# A helical minibinder against a plant pentatricopeptide-repeat domain

The target is the pentatricopeptide-repeat region of a PRORP domain-containing protein from Pentapetalae: MIGKSISSTVVSSNCIIQVMCNLGQWKEATRLLNEMVDRKIAPDVYTFSILVDALCKEGMVREARGFIEFMIQRGEEPDVVTYNTVMDGYCLQGRMDDALKVLDFMVVRNCAPNVVSYNILINGYWLCLVGRLQNAQELPNEMQANGHLPDLISYSTLLDDFCKNQHLEEAIALFEEIKDR

The starting design is a 63-residue minibinder: MSELEYYLEEIRKSIKKFIAFIKNIIEEEFDEDNPEEVEKKLRKLARKVIKYLKLAIDYLEEQ

The site is a largely helical, nonpolar surface of the target, with charged residues at its margins. The binder's second helix lies along target Tyr118, Ile122, Tyr125 and Leu129 and ends beside Arg132, while its first helix starts out against target Leu152, Tyr155, Leu159 and Phe162. All structures and binding effects described here, however believable, come from computation and have not been measured. Each variant is built on the best design so far, called the working design, and is compared with it.

## Positions across the two helices

Modeling suggests that, with arginine in place of Ile11, the binder loses affinity for the target. Ile11, in the first helix, rests against target Leu152. The variant cannot be placed reliably, so its contacts are unknown, but a long, charged side chain is probably a poor partner for a leucine. Ile11 stays.

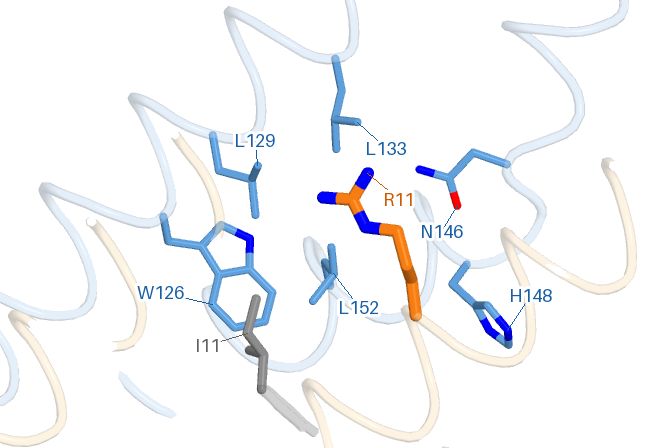
Arginine in place of Ile11, laid onto the earlier pose near target Trp126, Leu129 and Leu152, with the old side chain gray, the new one orange and target residues blue. These views use one predicted model apiece and draw its polar contacts as dashes; the description keeps to bonds found in a majority of the models.

Applied to the working design, lysine in place of Glu36 is predicted to be binding-neutral. Neither side chain at this second-helix position touches the target consistently, which may be why reversing the charge matters so little. Binder Phe18 loses its contact with target Leu159 at no evident cost. The swap is not adopted.

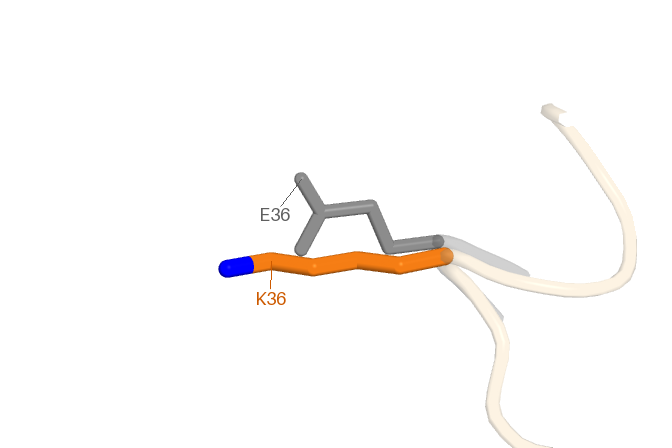
Lysine in place of Glu36, with the old binder laid onto the new pose and no target residue near enough to draw.

With alanine in place of Arg12 and arginine in place of Lys54, the binder is expected to bind far better. In the first helix, Ala12 keeps the contact that Arg12 makes with target Tyr155. In the second, Lys54 touches only target Tyr125, whereas Arg54 also lies against Leu100 and forms a salt bridge with Asp97. Elsewhere, binder Leu4 meets target Met143, and Phe18 leaves Leu159.

Arginine's reach and broad charged tip suit a place where an acid borders nonpolar side chains. That is an appealing explanation, but neither swap is tested alone, so the gain belongs to the pair. Both enter the working design.

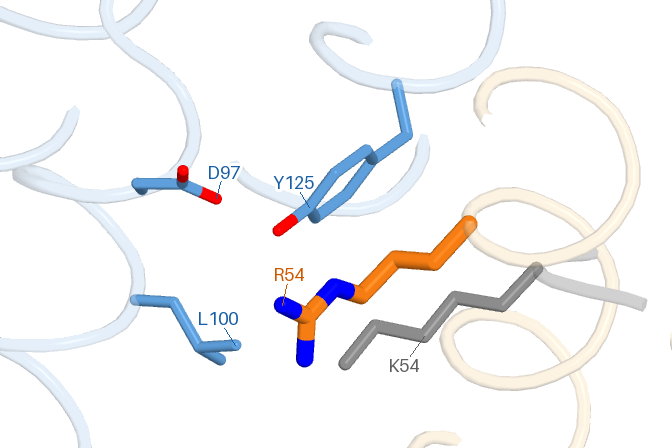
Arginine in place of Lys54, with target Asp97, Leu100 and Tyr125.

As a result of tyrosine in place of Leu4, predicted affinity falls sharply. Leu4, near the start of the first helix, sits against target Met143, and the tyrosine variant has no dependable pose. A rigid ring with a polar tip may fit this nonpolar contact less readily than leucine does. Leu4 is retained.

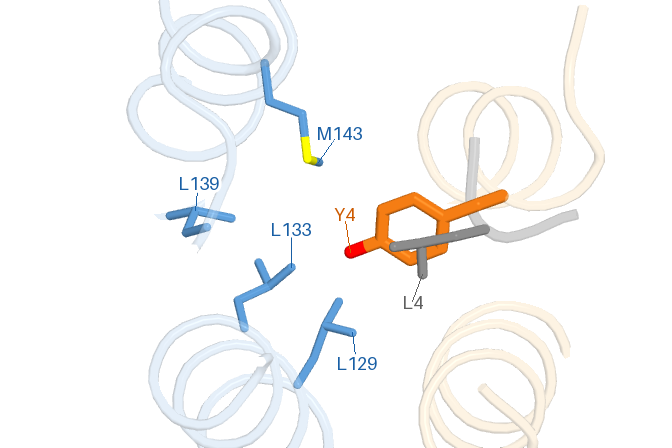
Tyrosine in place of Leu4, with target Leu129, Leu133, Leu139 and Met143.

## The Tyr118 contact and the His148–Tyr155 edge

Modeling indicates that the binder gains affinity with alanine in place of Arg43. The arginine, in the second helix, lies against target Tyr118, which the alanine only grazes. Binder Glu9 also loses a contact with target His148. Since the prediction improves as contact is removed, one inference is that a small side chain lets the helix settle more comfortably beside the tyrosine. Ala43 is carried forward.

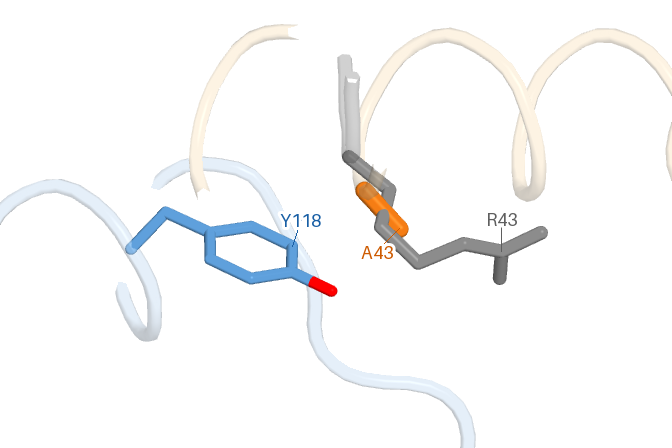
Alanine in place of Arg43, with target Tyr118.

Isoleucine in place of Glu9 has essentially no computed effect on binding. In the current working design, this first-helix glutamate has no lasting contact with the target, and isoleucine makes none either. Added hydrophobicity seems to offer little without a surface to cover. Glu9 stays.

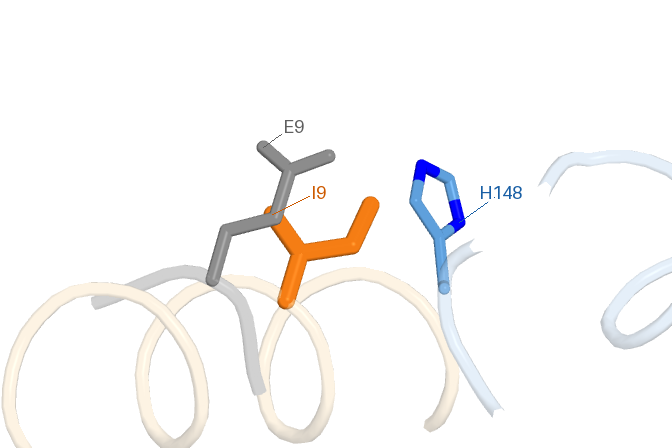
Isoleucine in place of Glu9, with target His148.

With arginine in place of Lys16, the binder is predicted to bind less well. Lys16, in the first helix, lies along target Tyr155 and hydrogen-bonds to it. Arginine keeps the packing but trades the hydrogen bond for a salt bridge with target Asp151, while binder Leu42 loses touch with target Asn114. The new charge pair may not repay those losses, particularly if it is exposed to water. The working design keeps its lysine.

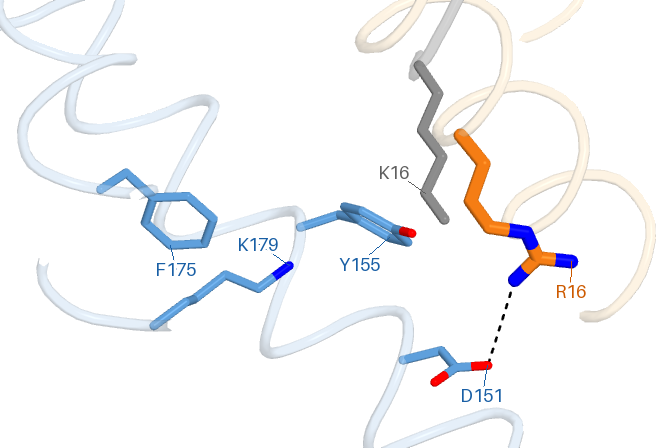
Arginine in place of Lys16, with target Asp151, Tyr155, Phe175 and Lys179.

## The helix ends and position 43

Tryptophan in place of Leu8 causes a large drop in modeled affinity. Leu8, in the first helix, contacts target Leu152, and no convincing pose emerges for the variant. Tryptophan is hydrophobic too, but its broad double ring may not match a space suited to leucine. The swap is dropped.

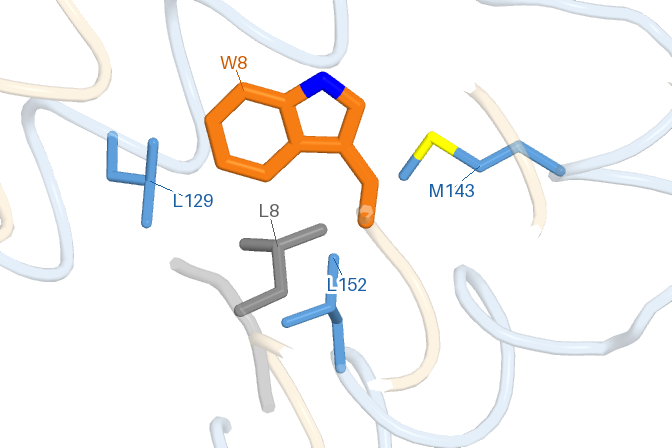
Tryptophan in place of Leu8, laid onto the earlier pose near target Leu129, Met143 and Leu152.

Modeling points to a major loss of affinity with tryptophan in place of Leu60. Near the end of the second helix, Leu60 rests on target Arg132 and Leu133. Tryptophan keeps both contacts and extends to Leu139, so the contacts alone do not explain the result. The larger ring may be accommodated only with strain. Leu60 remains.

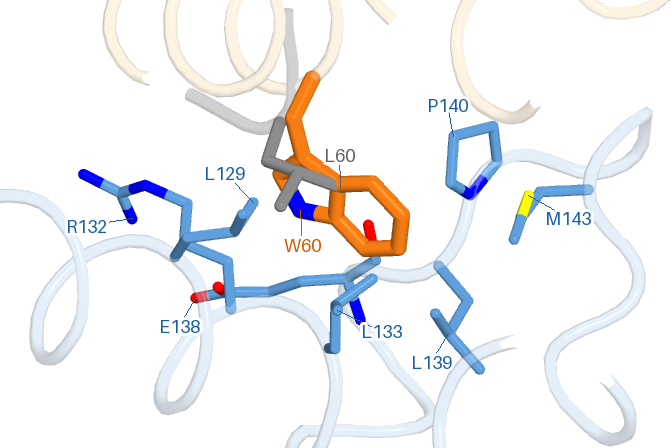
Tryptophan in place of Leu60, with target Arg132, Leu133 and Leu139 among its neighbors.

Applied together, serine in place of Glu5 and isoleucine in place of Ala43 strongly disfavor predicted binding. Ser5, in the first helix, keeps the glutamate's contact with target His148 and adds a hydrogen bond to it. Ile43 packs against target Tyr118, which alanine scarcely reaches.

The surroundings rearrange as well. Binder Arg47 and Ile50 now meet Tyr118, but Leu42 loses both Tyr118 and Asn114, and Ile22 loses target Val115. The branched isoleucine could be disturbing this packing, although the variant cannot separate its effect from that of the serine. Neither swap is kept.

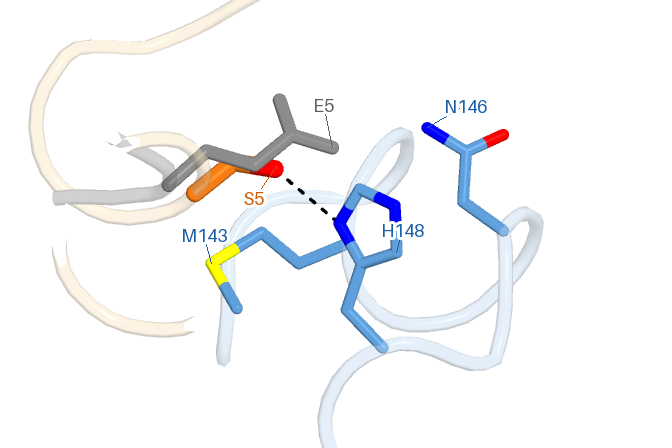
Serine in place of Glu5, with target Met143, Asn146 and His148.

With glutamine in place of Leu8, the binder is expected to bind much more weakly. The working design has leucine against target Leu152, while the variant's placement is again uncertain. Glutamine is close to leucine in size but polar. Taken with the tryptophan result, this suggests that position 8 needs both a nonpolar surface and moderate bulk, and leucine stays.

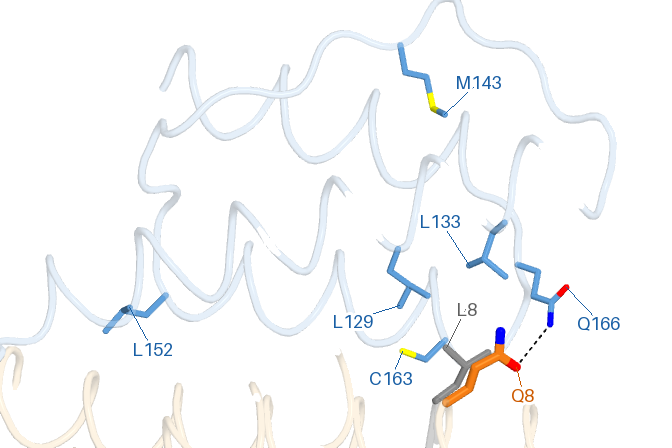
Glutamine in place of Leu8, with target Leu129, Leu133, Met143 and Leu152 among its neighbors.

As a result of phenylalanine in place of Ile57, computed affinity decreases steeply. Ile57, late in the second helix, nestles among target Tyr125, Cys128, Leu129 and Arg132. The variant yields no trustworthy pose, so the cause is unresolved, but a site enclosed by these neighbors may have no room for a flat aromatic ring. Ile57 is retained.

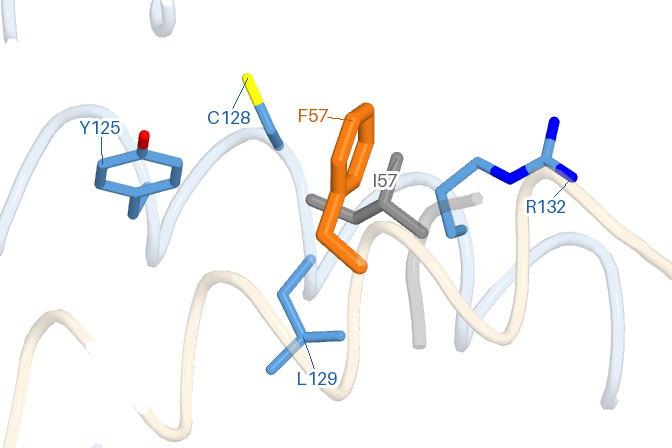
Phenylalanine in place of Ile57, with target Tyr125, Cys128, Leu129 and Arg132.

Modeling suggests that threonine in place of Ala43 costs the binder a great deal of affinity. Where alanine just brushes target Tyr118, threonine packs against it and forms a hydrogen bond. However, binder Leu42 loses target Asn114, and Ala12 loses target Tyr155. Even a modestly larger side chain here may unsettle the binder by more than a hydrogen bond can offset. Ala43 stays.

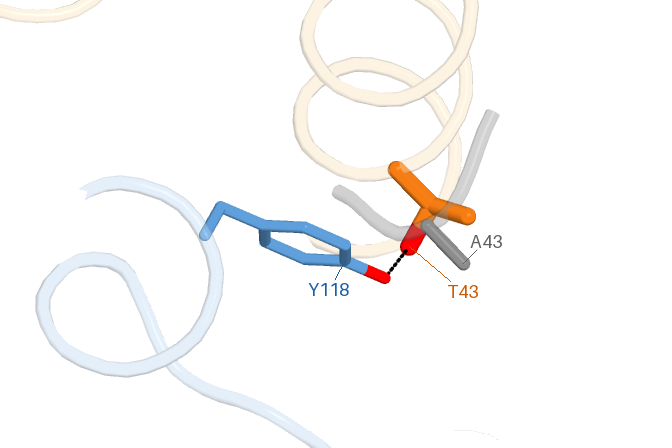
Threonine in place of Ala43, with target Tyr118.

## The middle of the helix pair

Applied to the working design, lysine in place of Ile19 is predicted to favor binding. Ile19, in the first helix, by now rests on target Leu158. Lysine gives up that contact for a salt bridge with target Asp161. The binder shifts on the target, and its Ile22 leaves target Phe162. Position 19 appears to lie at the rim of the nonpolar surface, where a flexible positive side chain can reach an acid that isoleucine cannot pair with. Lys19 joins the working design.

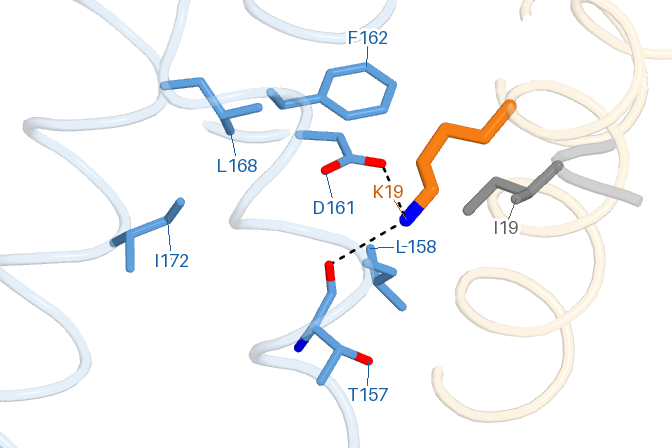
Lysine in place of Ile19, with target Leu158, Asp161 and Phe162 among its neighbors.

With methionine in place of Ala43, the modeled binder binds far worse. Methionine goes beyond alanine's faint contact with target Tyr118 to lie against Asn114, Val115 and Tyr118. The pose moves and binder Leu53 gains target Leu129, but the salt bridges from binder Arg47 to target Asp104 and from Arg54 to Asp97 both disappear.

Extra bulk probably displaces the second helix from its acidic partners. This reading fits the whole series at position 43, where designs with arginine, threonine, methionine and, in a paired swap, isoleucine all fare worse than their alanine counterparts. Alanine is kept.

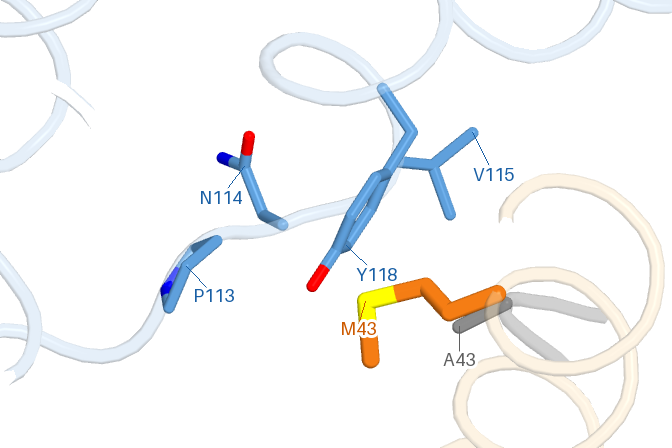
Methionine in place of Ala43, with the old binder laid onto the new pose beside target Pro113, Asn114, Val115 and Tyr118.

With tyrosine in place of Phe18, predicted affinity holds. Both rings pack from the first helix onto target Ile122, and the tyrosine hydroxyl adds a hydrogen bond to Asn119. The pose shifts, bringing binder Glu5 against target Met143 and Ile57 against Arg132. The new hydrogen bond may only compensate for taking the hydroxyl out of water. The swap is not carried forward.

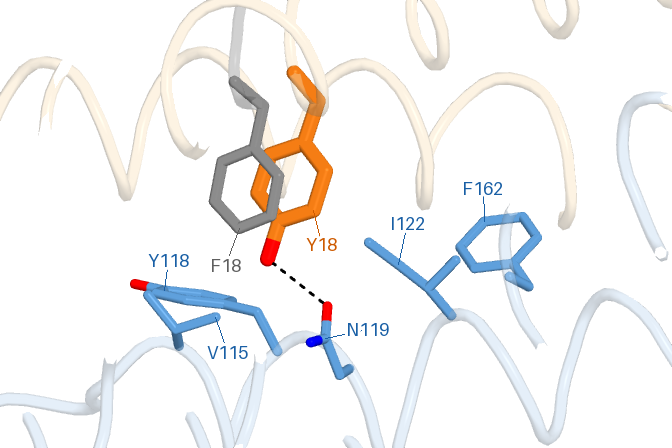
Tyrosine in place of Phe18, with target Asn119 and Ile122 among its neighbors.

Modeling suggests that the binder retains its affinity with asparagine in place of Ile15 and tyrosine in place of Phe18. Asn15, in the first helix, touches target Phe162 as isoleucine does. Tyr18 again lies on target Ile122 and hydrogen-bonds to Asn119, and the pose again moves. Because the tyrosine alone is also neutral, position 15 seems to tolerate a small polar side chain, at least alongside Tyr18. Neither swap is adopted.

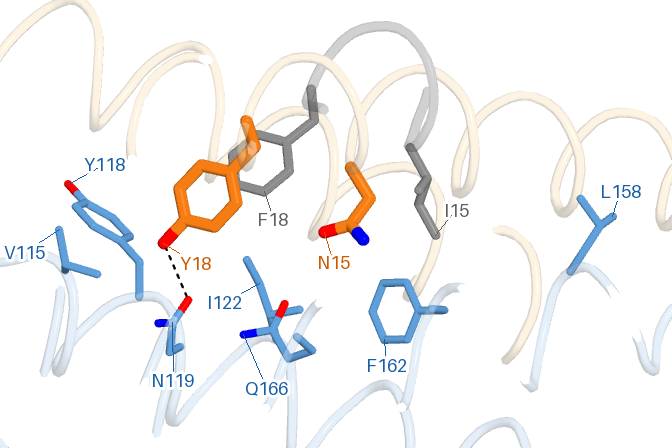
Asparagine in place of Ile15 and tyrosine in place of Phe18, with target Asn119, Ile122 and Phe162 among their neighbors.

Arginine in place of Lys48 leaves computed binding about the same. This second-helix position has no persistent target contact with either residue, and the swap preserves its charge. Binder Leu53 picks up a contact with target Leu129 without apparent benefit. Lys48 stays.

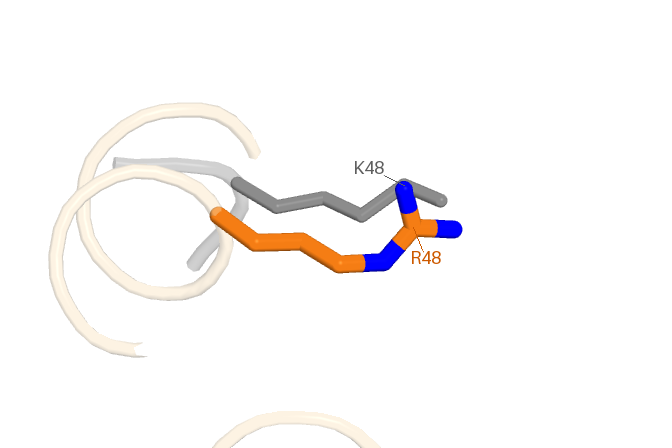
Arginine in place of Lys48, with no target residue near enough to draw.

## The resulting complex

The best design overall carries alanine in place of Arg12, lysine in place of Ile19, alanine in place of Arg43 and arginine in place of Lys54: MSELEYYLEEIAKSIKKFKAFIKNIIEEEFDEDNPEEVEKKLAKLARKVIKYLRLAIDYLEEQ

It is predicted to bind far better than the starting design, and its interface is modeled with confidence.

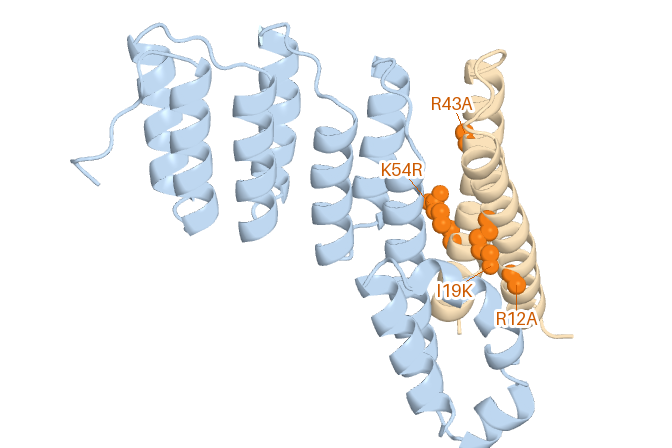
The whole final complex, with the target pale blue, the binder pale orange and the side chains that differ from the start as orange spheres.

## What the target asks of a binder

The predictions favor a nonpolar stripe of moderately sized side chains along the binder's second helix. Leu42 and Ala46 cover target Tyr118, while Val49, Ile50 and Leu53 gather around Ile122, with the last two also on Tyr125. Ala56, Ile57 and Leu60 continue across target Leu129 to Leu133. From the first helix, Leu8 meets target Pro150 in the final pose, Ile15 meets Phe162, Phe18 meets Ile122 and Ile22 meets Val115. Several of these positions are never varied, so their importance is inferred from contacts alone.

At the margins, the models favor complementary charges: binder Lys19 with target Asp161, Arg47 with Asp104, Arg54 with Asp97 and Glu61 with Arg132. Of these, only the swap to Lys19 shows a predicted gain on its own, since Arg54 arrives together with Ala12. Position 43 does best as alanine, and position 16 prefers lysine to arginine. Position 18 accepts either phenylalanine or tyrosine, and the swaps at 9, 36 and 48 make little difference.

The predictions argue against the aromatic replacements tried at 4, 8, 57 and 60, against glutamine at 8 or arginine at 11, and against added bulk at 43. On this target, a new contact, hydrogen bond or salt bridge is no guarantee of better predicted binding, and each needs weighing against what the rest of the interface gives up.